Side-chain substitutions in an antibody Fv designed against a DUF2442 protein

The target is a DUF2442 domain-containing protein from Sphingobium.

Target sequence: MFVNARICDVTFAGRQVQFELADDRIVIVPLEWFPILALSPAGDREVYQIEDDGRAVVWPRLGERITVDGILLTRTPPGFGDCDG

Starting Fv, numbered sequentially along each chain: VH: QVQLQQSGPRLVRPSQTLSLTCAISGDSISSSSSYWSWIRQSPSRGLEWLGRTRVGFFPRNDYAVSVKSRITVNPDTSRNQFTLQLNSVTPEDTALYYCARSVLSTDEGVGFAFDYWGQGTLVTVSS VL: QSALTQPASVSGSPGQSITISCTGTSSDVGLLLGVNWYQQHPDKAPKVLLYEVSKRPSGVSSRFSGSKSGNTASLTISGLQAEDQADYHCSSLAGGNYEVFGGGTKLTVL

Backbone model:
């Protein structure tokens, strides 16, 4: 488990949202998993701030906050170093 | 066709826990696009969303601020159902309780609106 | 005390048009993200009438239309019919992923 995972960037592509992590992982999930983002105008969801040293992304105008822990808790983590490709 | 079938007691005493169950057929509670909510209705407050659960790859629960300290919504994937627990009830919790589904999809749906509702359960909280 | 304000009642005669408003009363519901409208007849669960402000589900008459301006959404029913007599509810997502409903509007067809 990599306990210091940090979000560096958020990208919207079609019906997906992509979270780029500081360790070069990219977490890709359906936009539909975040109803506020999916229902907002595209311009509004592009206005976000990376908070808590990369542990959260906040959309101030939308009142949405997504944590890195929330993104990562749904998987059994790989062994440390196994995914450094 | 999706159907939501509710069950649970209709009379609860003050300070006890209100507990209701919503059984799902025609869909899976684990569907990654589906959100499962409890909503209640009373003459004085109208419709009031209480909370929801989502199971699957990115699970989450969201609760209304007004009940957040007293509410739990629990999925039961083995029985394809979800429950409402509302602690420390008072007569103000007397209402018609509904379970409902919302599915956020771009195709042929109703956006995030509640497309299927249970039959409703009138719960009276009194001594 | 709903975070979305609707008139308590409206009335109209057959053939007329009526409009029901739904107004957000705080900053987090003033965005009206994905306003939904529900029709509810007595002793029935609500049924989706409009979603995402103005979209109609399959099977809903084009007599029902919706719009939004600022922090107020509107449902308009044209060509009013006796069967339109019902309660009408609006809802929206609020900040923090909370769903809020309006207080409801009773429509009487005279």
């Amino acid at each position: 488990m990599f306990v210091n995972a940090r979000i560096c960037d958020v990208t919207f592509a079609g019906r997906q949202v992509q979270f780029e992590l500081a360790d070069d992982r990219i977490v890709i999930v359906p936009l539909e998993w975040f109803p506020i983002l999916a229902l907002s105008p595209a311009g509004d969801r592009e206005v976000y701030q990376i908070e808590d040293d990369g542990r959260a992304v906040v959309w101030p105008r939308l009142g949405e906050r997504i944590t890195v822990d929330g993104i990562l808790l749904t998987r059994t983590p790989p062994g440390f170093g196994d995914c450094d490709g | 066709q999706v159907q939501l079938q509710q069950s649970g007691p209709r009379l609860v005493r003050p300070s006890q826990t209100l507990s209701l169950t919503c059984a799902i057929s025609g869909d899976s509670i684990s569907s990654s696009s589906s959100y499962w909510s409890w909503i209640r209705q009373s003459p004085s407050r109208g419709l009031e969303w209480l909370g929801r659960t989502r199971v699957g790859f990115f699970p989450r629960n969201d609760y209304a601020v007004s009940v957040k300290s007293r509410i739990t919504v629990n999925p039961d994937t083995s029985r394809n159902q979800f429950t409402l627990q509302l602690n420390s009830v008072t007569p103000e919790d007397t209402a018609l309780y509904y379970c409902a589904r919302s599915v956020l999809s771009t195709d042929e749906g109703v956006g995030f609106a509640f497309d299927y509702w249970g039959q409703g359960t009138l719960v009276t909280v009194s001594s | 005390q709903s975070a979305l304000t609707q008139p308590a009642s409206v009335s109209g005669s057959p053939g007329q048009s009526i409009t029901i408003s739904c107004t957000g009363t705080s900053s987090d519901v003033g965005l009206l993200l994905g306003v939904n409208w529900y029709q509810q007849h007595p002793d029935k669960a609500p049924k989706v009438l409009l979603y995402e402000v103005s979209k109609r589900p399959s099977g809903v008459s084009s007599r029902f239309s919706g719009s939004k301006s600022g922090n107020t959404a509107s449902l308009t029913i044209s060509g009013l019919q006796a069967e339109d007599q019902a309660d009408y509810h609006c809802s929206s997502l609020a900040g923090g992923n909370y769903e809020v409903f309006g207080g409801g509007t009773k429509l009487t067809v005279l």

All structures and binding outcomes here are computed predictions, and none comes from an assay.

1. VL L31→Y + L93→Y + N97→Y is flagged as likely to leave affinity unchanged. VL Y31 hydrogen-bonds to target D44 and lies against R61 and L62, where leucine had no stable contact. VL Y93 trades packing on target P35 and L39 for a hydrogen bond to the L62 backbone, while VL Y97 keeps the bond to target E64. The pose shifts and VH loses contacts with target E32, so gains and losses may cancel. The starting design remains the current lead.

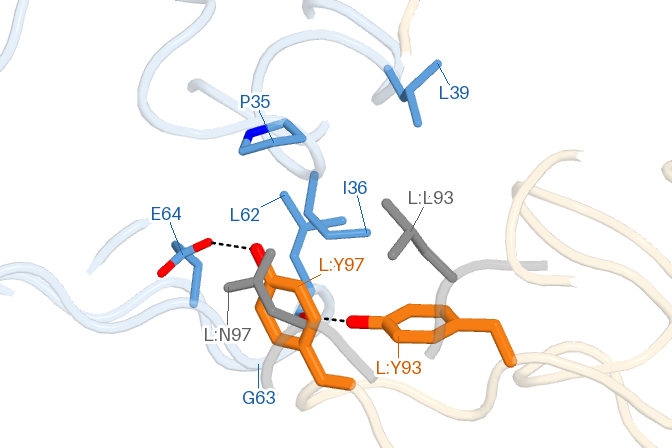
VL N97→Y and L93→Y near target P35, I36, L39, L62 and E64, with old side chains gray, new ones orange and target residues blue. Here and below, any dashes link polar atoms that lie close in one sampled model; some don't hold up in repeat predictions, and the text doesn't count them.

2. Variant VH R54→M is predicted to preserve affinity. This CDR-H2 arginine only grazes target W33, and methionine finds no lasting partner, so there appears to be little to lose or gain. The current lead stands.

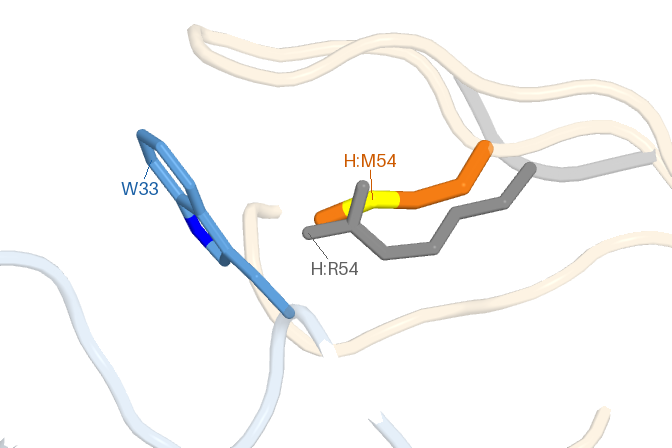
VH R54→M beside target W33.

3. Incorporating VL E52→R is not expected to alter affinity. Either side chain merely brushes target L39 from CDR-L2, suggesting that charge matters little here. The pose shifts and CDR-H2 exchanges some contacts for others. The substitution is not kept.

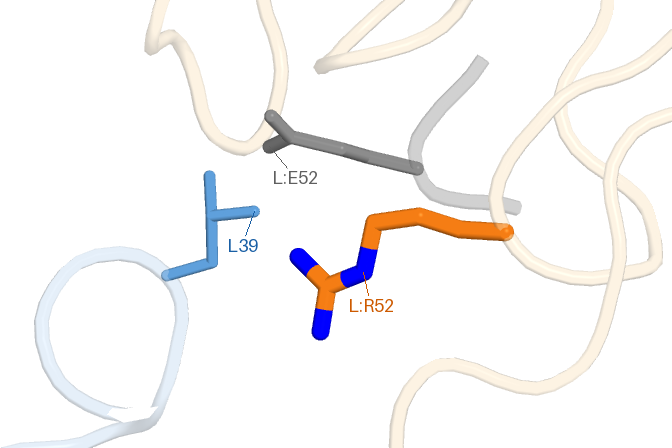
VL E52→R beside target L39.

4. VH S32→F + VH F57→M + VL L33→Y is flagged for a predicted affinity loss. In the current lead, VH F57 rests on target W33 and R75, VL L33 rests on target I36 and S40, and VH S32 has no regular partner. The variant cannot be placed reliably on the target, so its contacts offer no explanation and no single substitution can be blamed. It is set aside.

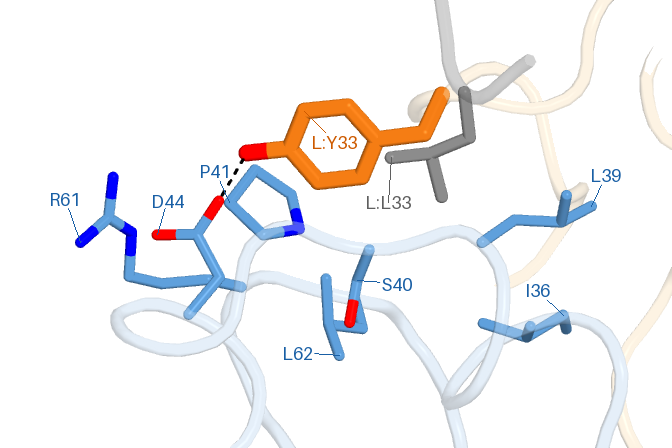
VL L33→Y near target I36, L39, S40 and P41.

5. Variant VH F112→R is predicted to lower affinity sharply and is discarded. The CDR-H3 phenylalanine covers target P35 and L39, a nonpolar helical patch. With arginine, no dependable binding geometry emerges. A reasonable inference is that this patch cannot repay the cost of stripping water from a charged group.

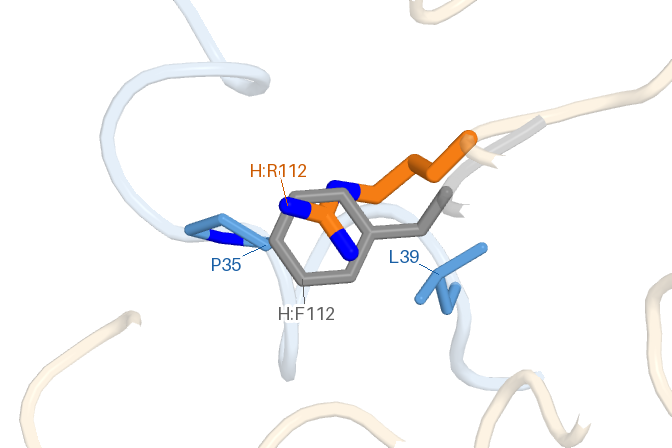
VH F112→R with target P35 and L39.

6. Incorporating VL G95→P is expected to boost affinity greatly. The CDR-L3 glycine only skims target I36, L62 and G63, whereas proline packs against L62. Neighboring VL G96 moves its backbone hydrogen bond from target G63 to L62, and VH R60 gains a salt bridge to target E64, although VL L33 leaves target S40. Proline adds nonpolar surface and restricts the backbone, so it may hold the loop in a shape suited to binding. This variant becomes the current lead.

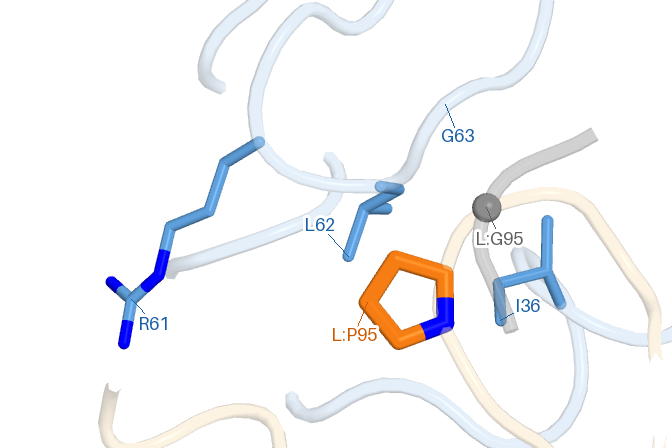
VL G95→P near target I36, R61, L62 and G63.

7. VH Y35→F + G56→F + S105→D is flagged as neutral for predicted affinity. Without its hydroxyl, VH F35 loses the hydrogen bond to the target E32 backbone but stays on P35. VH F56 reaches target W33, T76, P77 and F80, far more than glycine did, while VH D105 gives up faint contacts with target R15 and E32. The added packing may simply offset the losses, which include VH F58 leaving target W33. None of the three is retained.

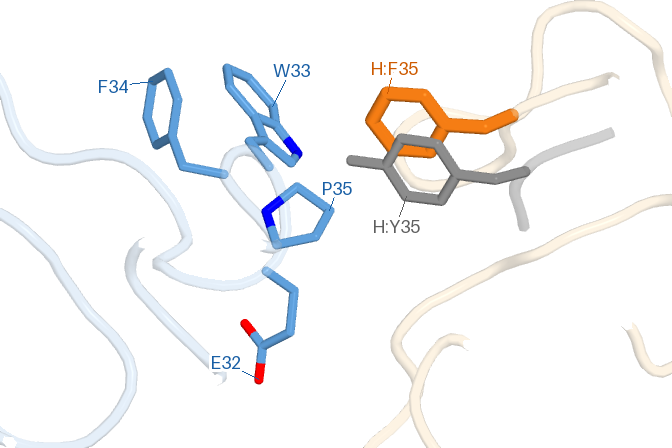
VH Y35→F with target E32, W33, F34 and P35.

8. Variant VH L104→F + VH D107→I + VL G96→R is modelled as affinity-lowering. VH F104 meets the same target residues as leucine: E32, P35, A38 and L39. VH I107, however, replaces a salt bridge to target R15 with simple packing, and VL R96 loses the backbone bond to target L62. These lost polar interactions are plausible causes, though their effects cannot be separated. The current lead is unchanged.

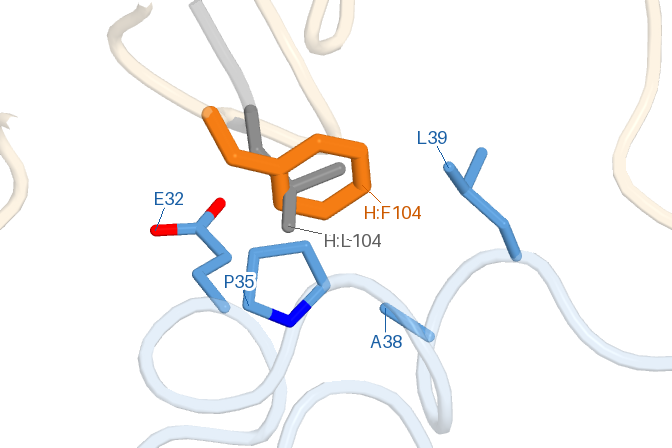
VH L104→F with target E32, P35, A38 and L39.

9. Incorporating VH Y35→W + VH F57→Y + VL L93→D is expected to reduce affinity severely. VH W35 loses the bond to the target E32 backbone and hardly reaches P35. VL D93 surrenders leucine's packing on target P35, I36 and L39, probably an unfavorable setting for a carboxylate. In a shifted pose, VH Y57 keeps target W33 but leaves T74 and R75 to hydrogen-bond with the L72 backbone. Any of the three may contribute, and all are dropped.

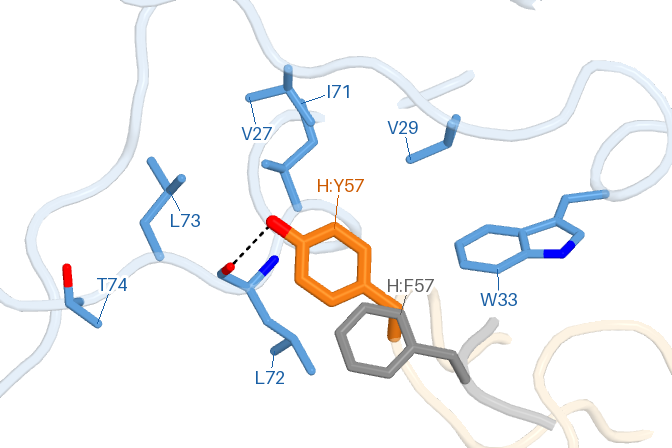
VH F57→Y near target V29, W33, L72 and T74.

10. VH S33→F is flagged as making no appreciable difference to computed affinity. The CDR-H1 serine scarcely meets target E32, while phenylalanine lies across P30, E32 and W33. Other contacts form nearby, but VH R54 stops packing against target W33. A larger contact surface evidently need not improve the prediction, and the current lead holds.

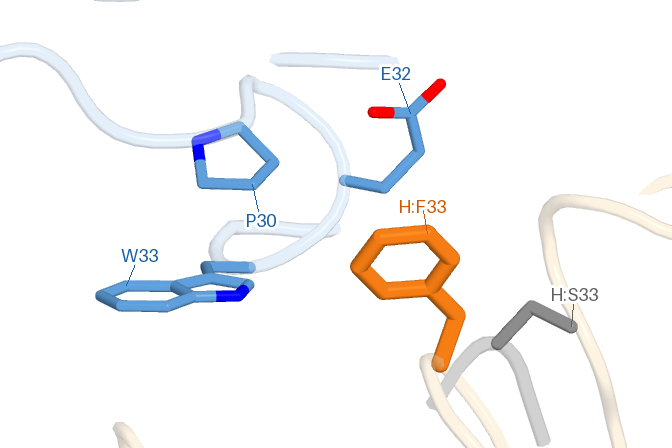
VH S33→F with target P30, E32 and W33.

11. Variant VH S32→T is modelled as affinity-preserving. Serine makes no consistent contact, and threonine, larger by a methyl group, just grazes target E32. The change seems too small to matter and is not carried forward.

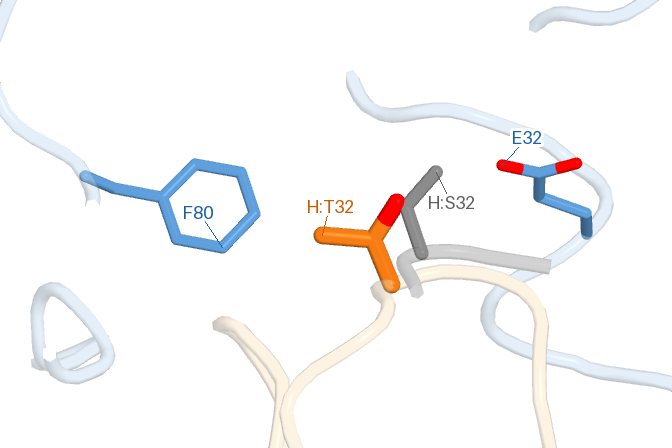
VH S32→T near target E32 and F80.

12. Incorporating VH S32→R + VH F57→L + VL P95→D is predicted to reduce affinity greatly. Besides charging a previously unengaged position, the variant removes the VH ring that lies on target W33, T74 and R75 and the VL proline that lies on target L62. No trustworthy pose results. Variant 6 makes the missing proline a likely contributor, without clearing the other two substitutions. The current lead stays.

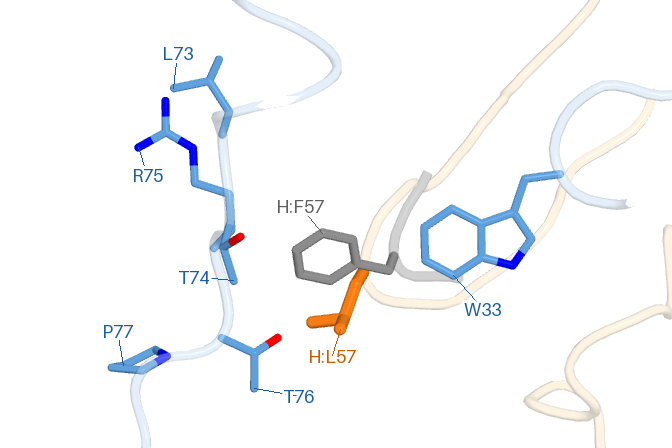
VH F57→L near target W33, T74 and R75.

13. VH S32→E + S33→F + Y35→H is flagged for a predicted affinity gain. VH E32 both hydrogen-bonds to and packs against target W33, where serine had no steady role. VH F33 covers target P30, E32 and W33. VH H35 keeps target P35 but loses tyrosine's bond to the E32 backbone, while VH R54 gains a bond to the target W33 backbone. Because VH S33→F alone is neutral in variant 10, the benefit presumably requires one or both of its companions. All three enter the current lead.

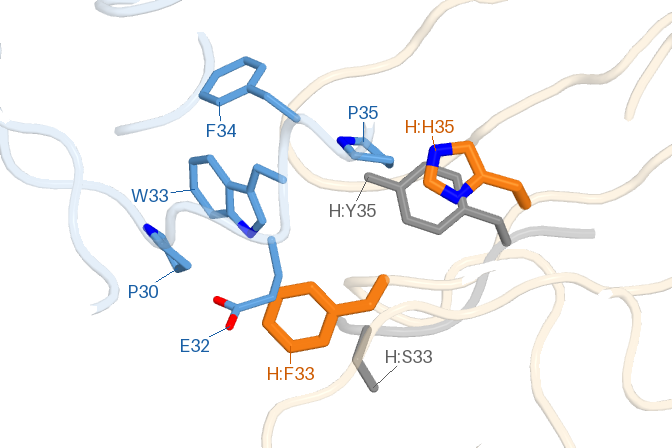
VH Y35→H and S33→F with target P30, E32, W33 and P35.

14. Variant VL L33→V + L93→F + G96→W is computed to lower affinity. VL V33 moves from target I36 and S40 to L39, and VL F93 retains leucine's partners. VL W96 lies on target G63 and E64, and its backbone bond switches from L62 to G63. Meanwhile VL N97 loses both target I36 and its hydrogen bond to E64. Crowding in CDR-L3 is one possible reading, and the variant is set aside.

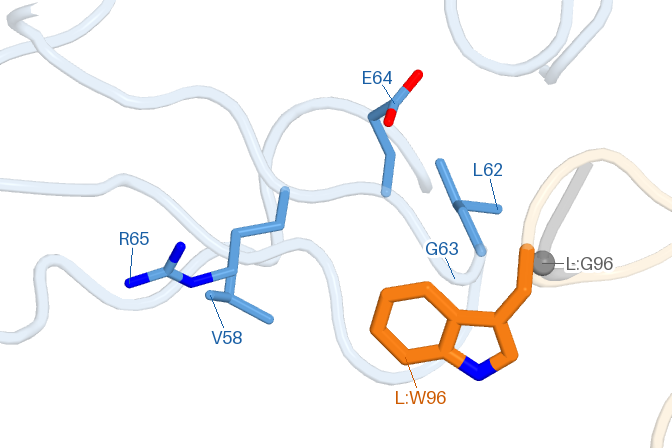
VL G96→W near target L62, G63 and E64.

15. Incorporating VH E32→V is expected to reduce affinity. The valine side chain cannot accept glutamate's hydrogen bond from target W33 and makes only glancing contact with the ring. Adjacent VH F33 also loses target P30. This single substitution suggests that glutamate's reach and polar tip are useful here, and it stays in the current lead.

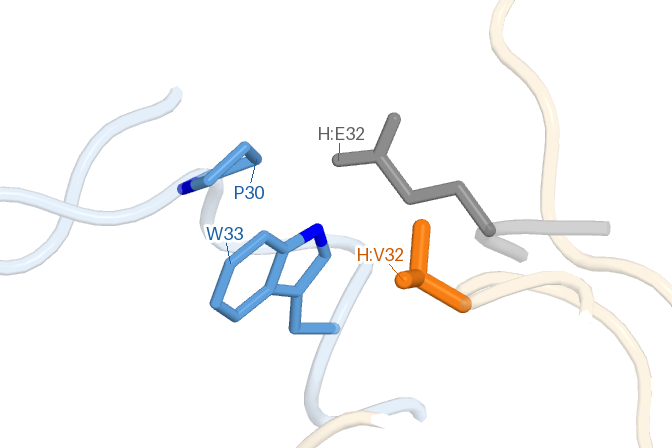
VH E32→V with target P30 and W33.

16. VH L104→V + S105→N + F112→L is flagged for a large predicted affinity loss. VH V104 still meets target E32 and P35, VH N105 adds contact with target E32, and VH L112 keeps target P35 while adding L39. VH F58 exchanges target I66 for W33. These contacts do not explain so large a drop, although smaller side chains may fill the space around target P35 less snugly. The variant is discarded.

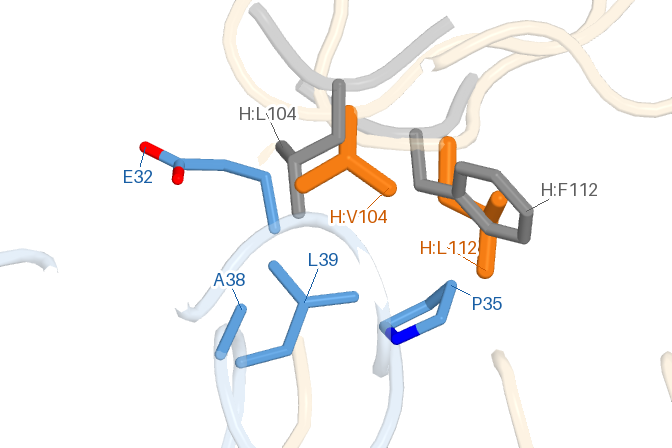
VH L104→V and F112→L with target E32, P35, A38 and L39.

17. Variant VL L33→T is modelled as affinity-enhancing. In CDR-L1, leucine contacts target I36 and S40, whereas threonine settles on L39, and neighboring VL L32 now reaches target P41. A shorter side chain may let the loop sit closer. Valine also meets target L39 in variant 14, but the accompanying substitutions there leave it unclear whether threonine's hydroxyl matters. This variant becomes the current lead.

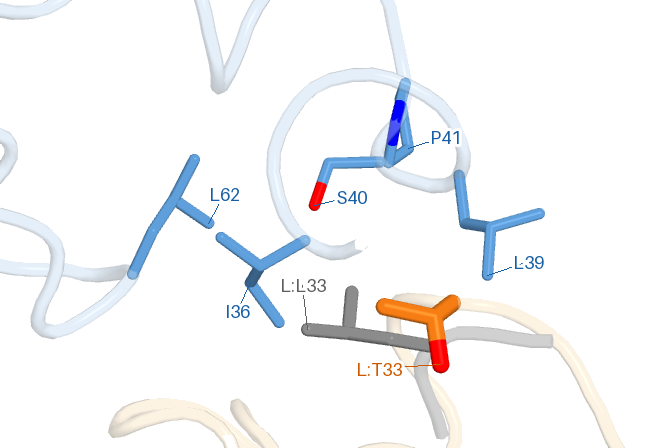
VL L33→T near target I36, L39, S40 and P41.

18. Incorporating VH F112→D is predicted to reduce affinity sharply. Aspartate touches target L39 but abandons P35, and both the contact of VH F58 with target I66 and that of VL L32 with target P41 disappear. Together with variant 5, this suggests that a charge of either sign is a poor replacement for the ring on this nonpolar patch. Phenylalanine is retained.

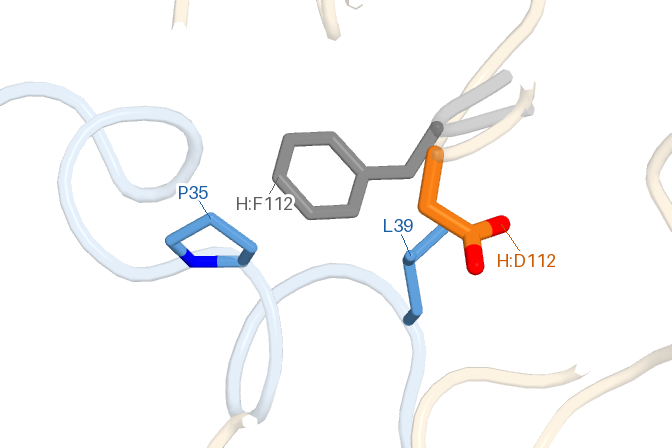
VH F112→D with target P35 and L39.

The best design overall is variant 17, which carries VH S32→E + S33→F + Y35→H and VL L33→T + G95→P. Its predicted binding is far better than that of the starting Fv.

Final sequence: VH: QVQLQQSGPRLVRPSQTLSLTCAISGDSISSEFSHWSWIRQSPSRGLEWLGRTRVGFFPRNDYAVSVKSRITVNPDTSRNQFTLQLNSVTPEDTALYYCARSVLSTDEGVGFAFDYWGQGTLVTVSS VL: QSALTQPASVSGSPGQSITISCTGTSSDVGLLTGVNWYQQHPDKAPKVLLYEVSKRPSGVSSRFSGSKSGNTASLTISGLQAEDQADYHCSSLAPGNYEVFGGGTKLTVL

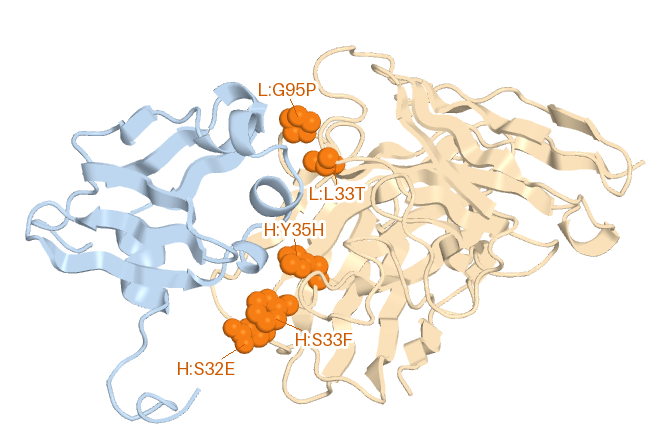
The final complex, with the target pale blue, the binder pale orange and side chains that differ from the start shown as orange spheres.

The predictions favor nonpolar cover for the target's helical P35, I36 and L39, supplied by VH L104, VH F112 and VL L93. The evidence is clearest for phenylalanine at VH 112. At the edge of this patch, compact threonine is preferred to leucine at VL 33. Against target L62, the predictions strongly favor proline at VL 95, accompanied by a backbone hydrogen bond from VL G96, while VL N97 and VH R60 give target E64 polar partners.

Around target W33, the favored arrangement combines a hydrogen-bonding glutamate at VH 32 with the rings of VH F33 and F57, while VH F58 lies on nearby target F34, I66, G70, I71 and T74. Of these, only the glutamate has support from a single substitution.

The predictions argue most directly against charge at VH 112. With less certainty, since the substitutions come in groups, they also disfavor aspartate at VL 93 or 95, bulky residues at VL 96, replacement of VH F57, and shrinking VH L104 and F112 together. Extra aromatic contacts at the rim do not by themselves raise predicted affinity.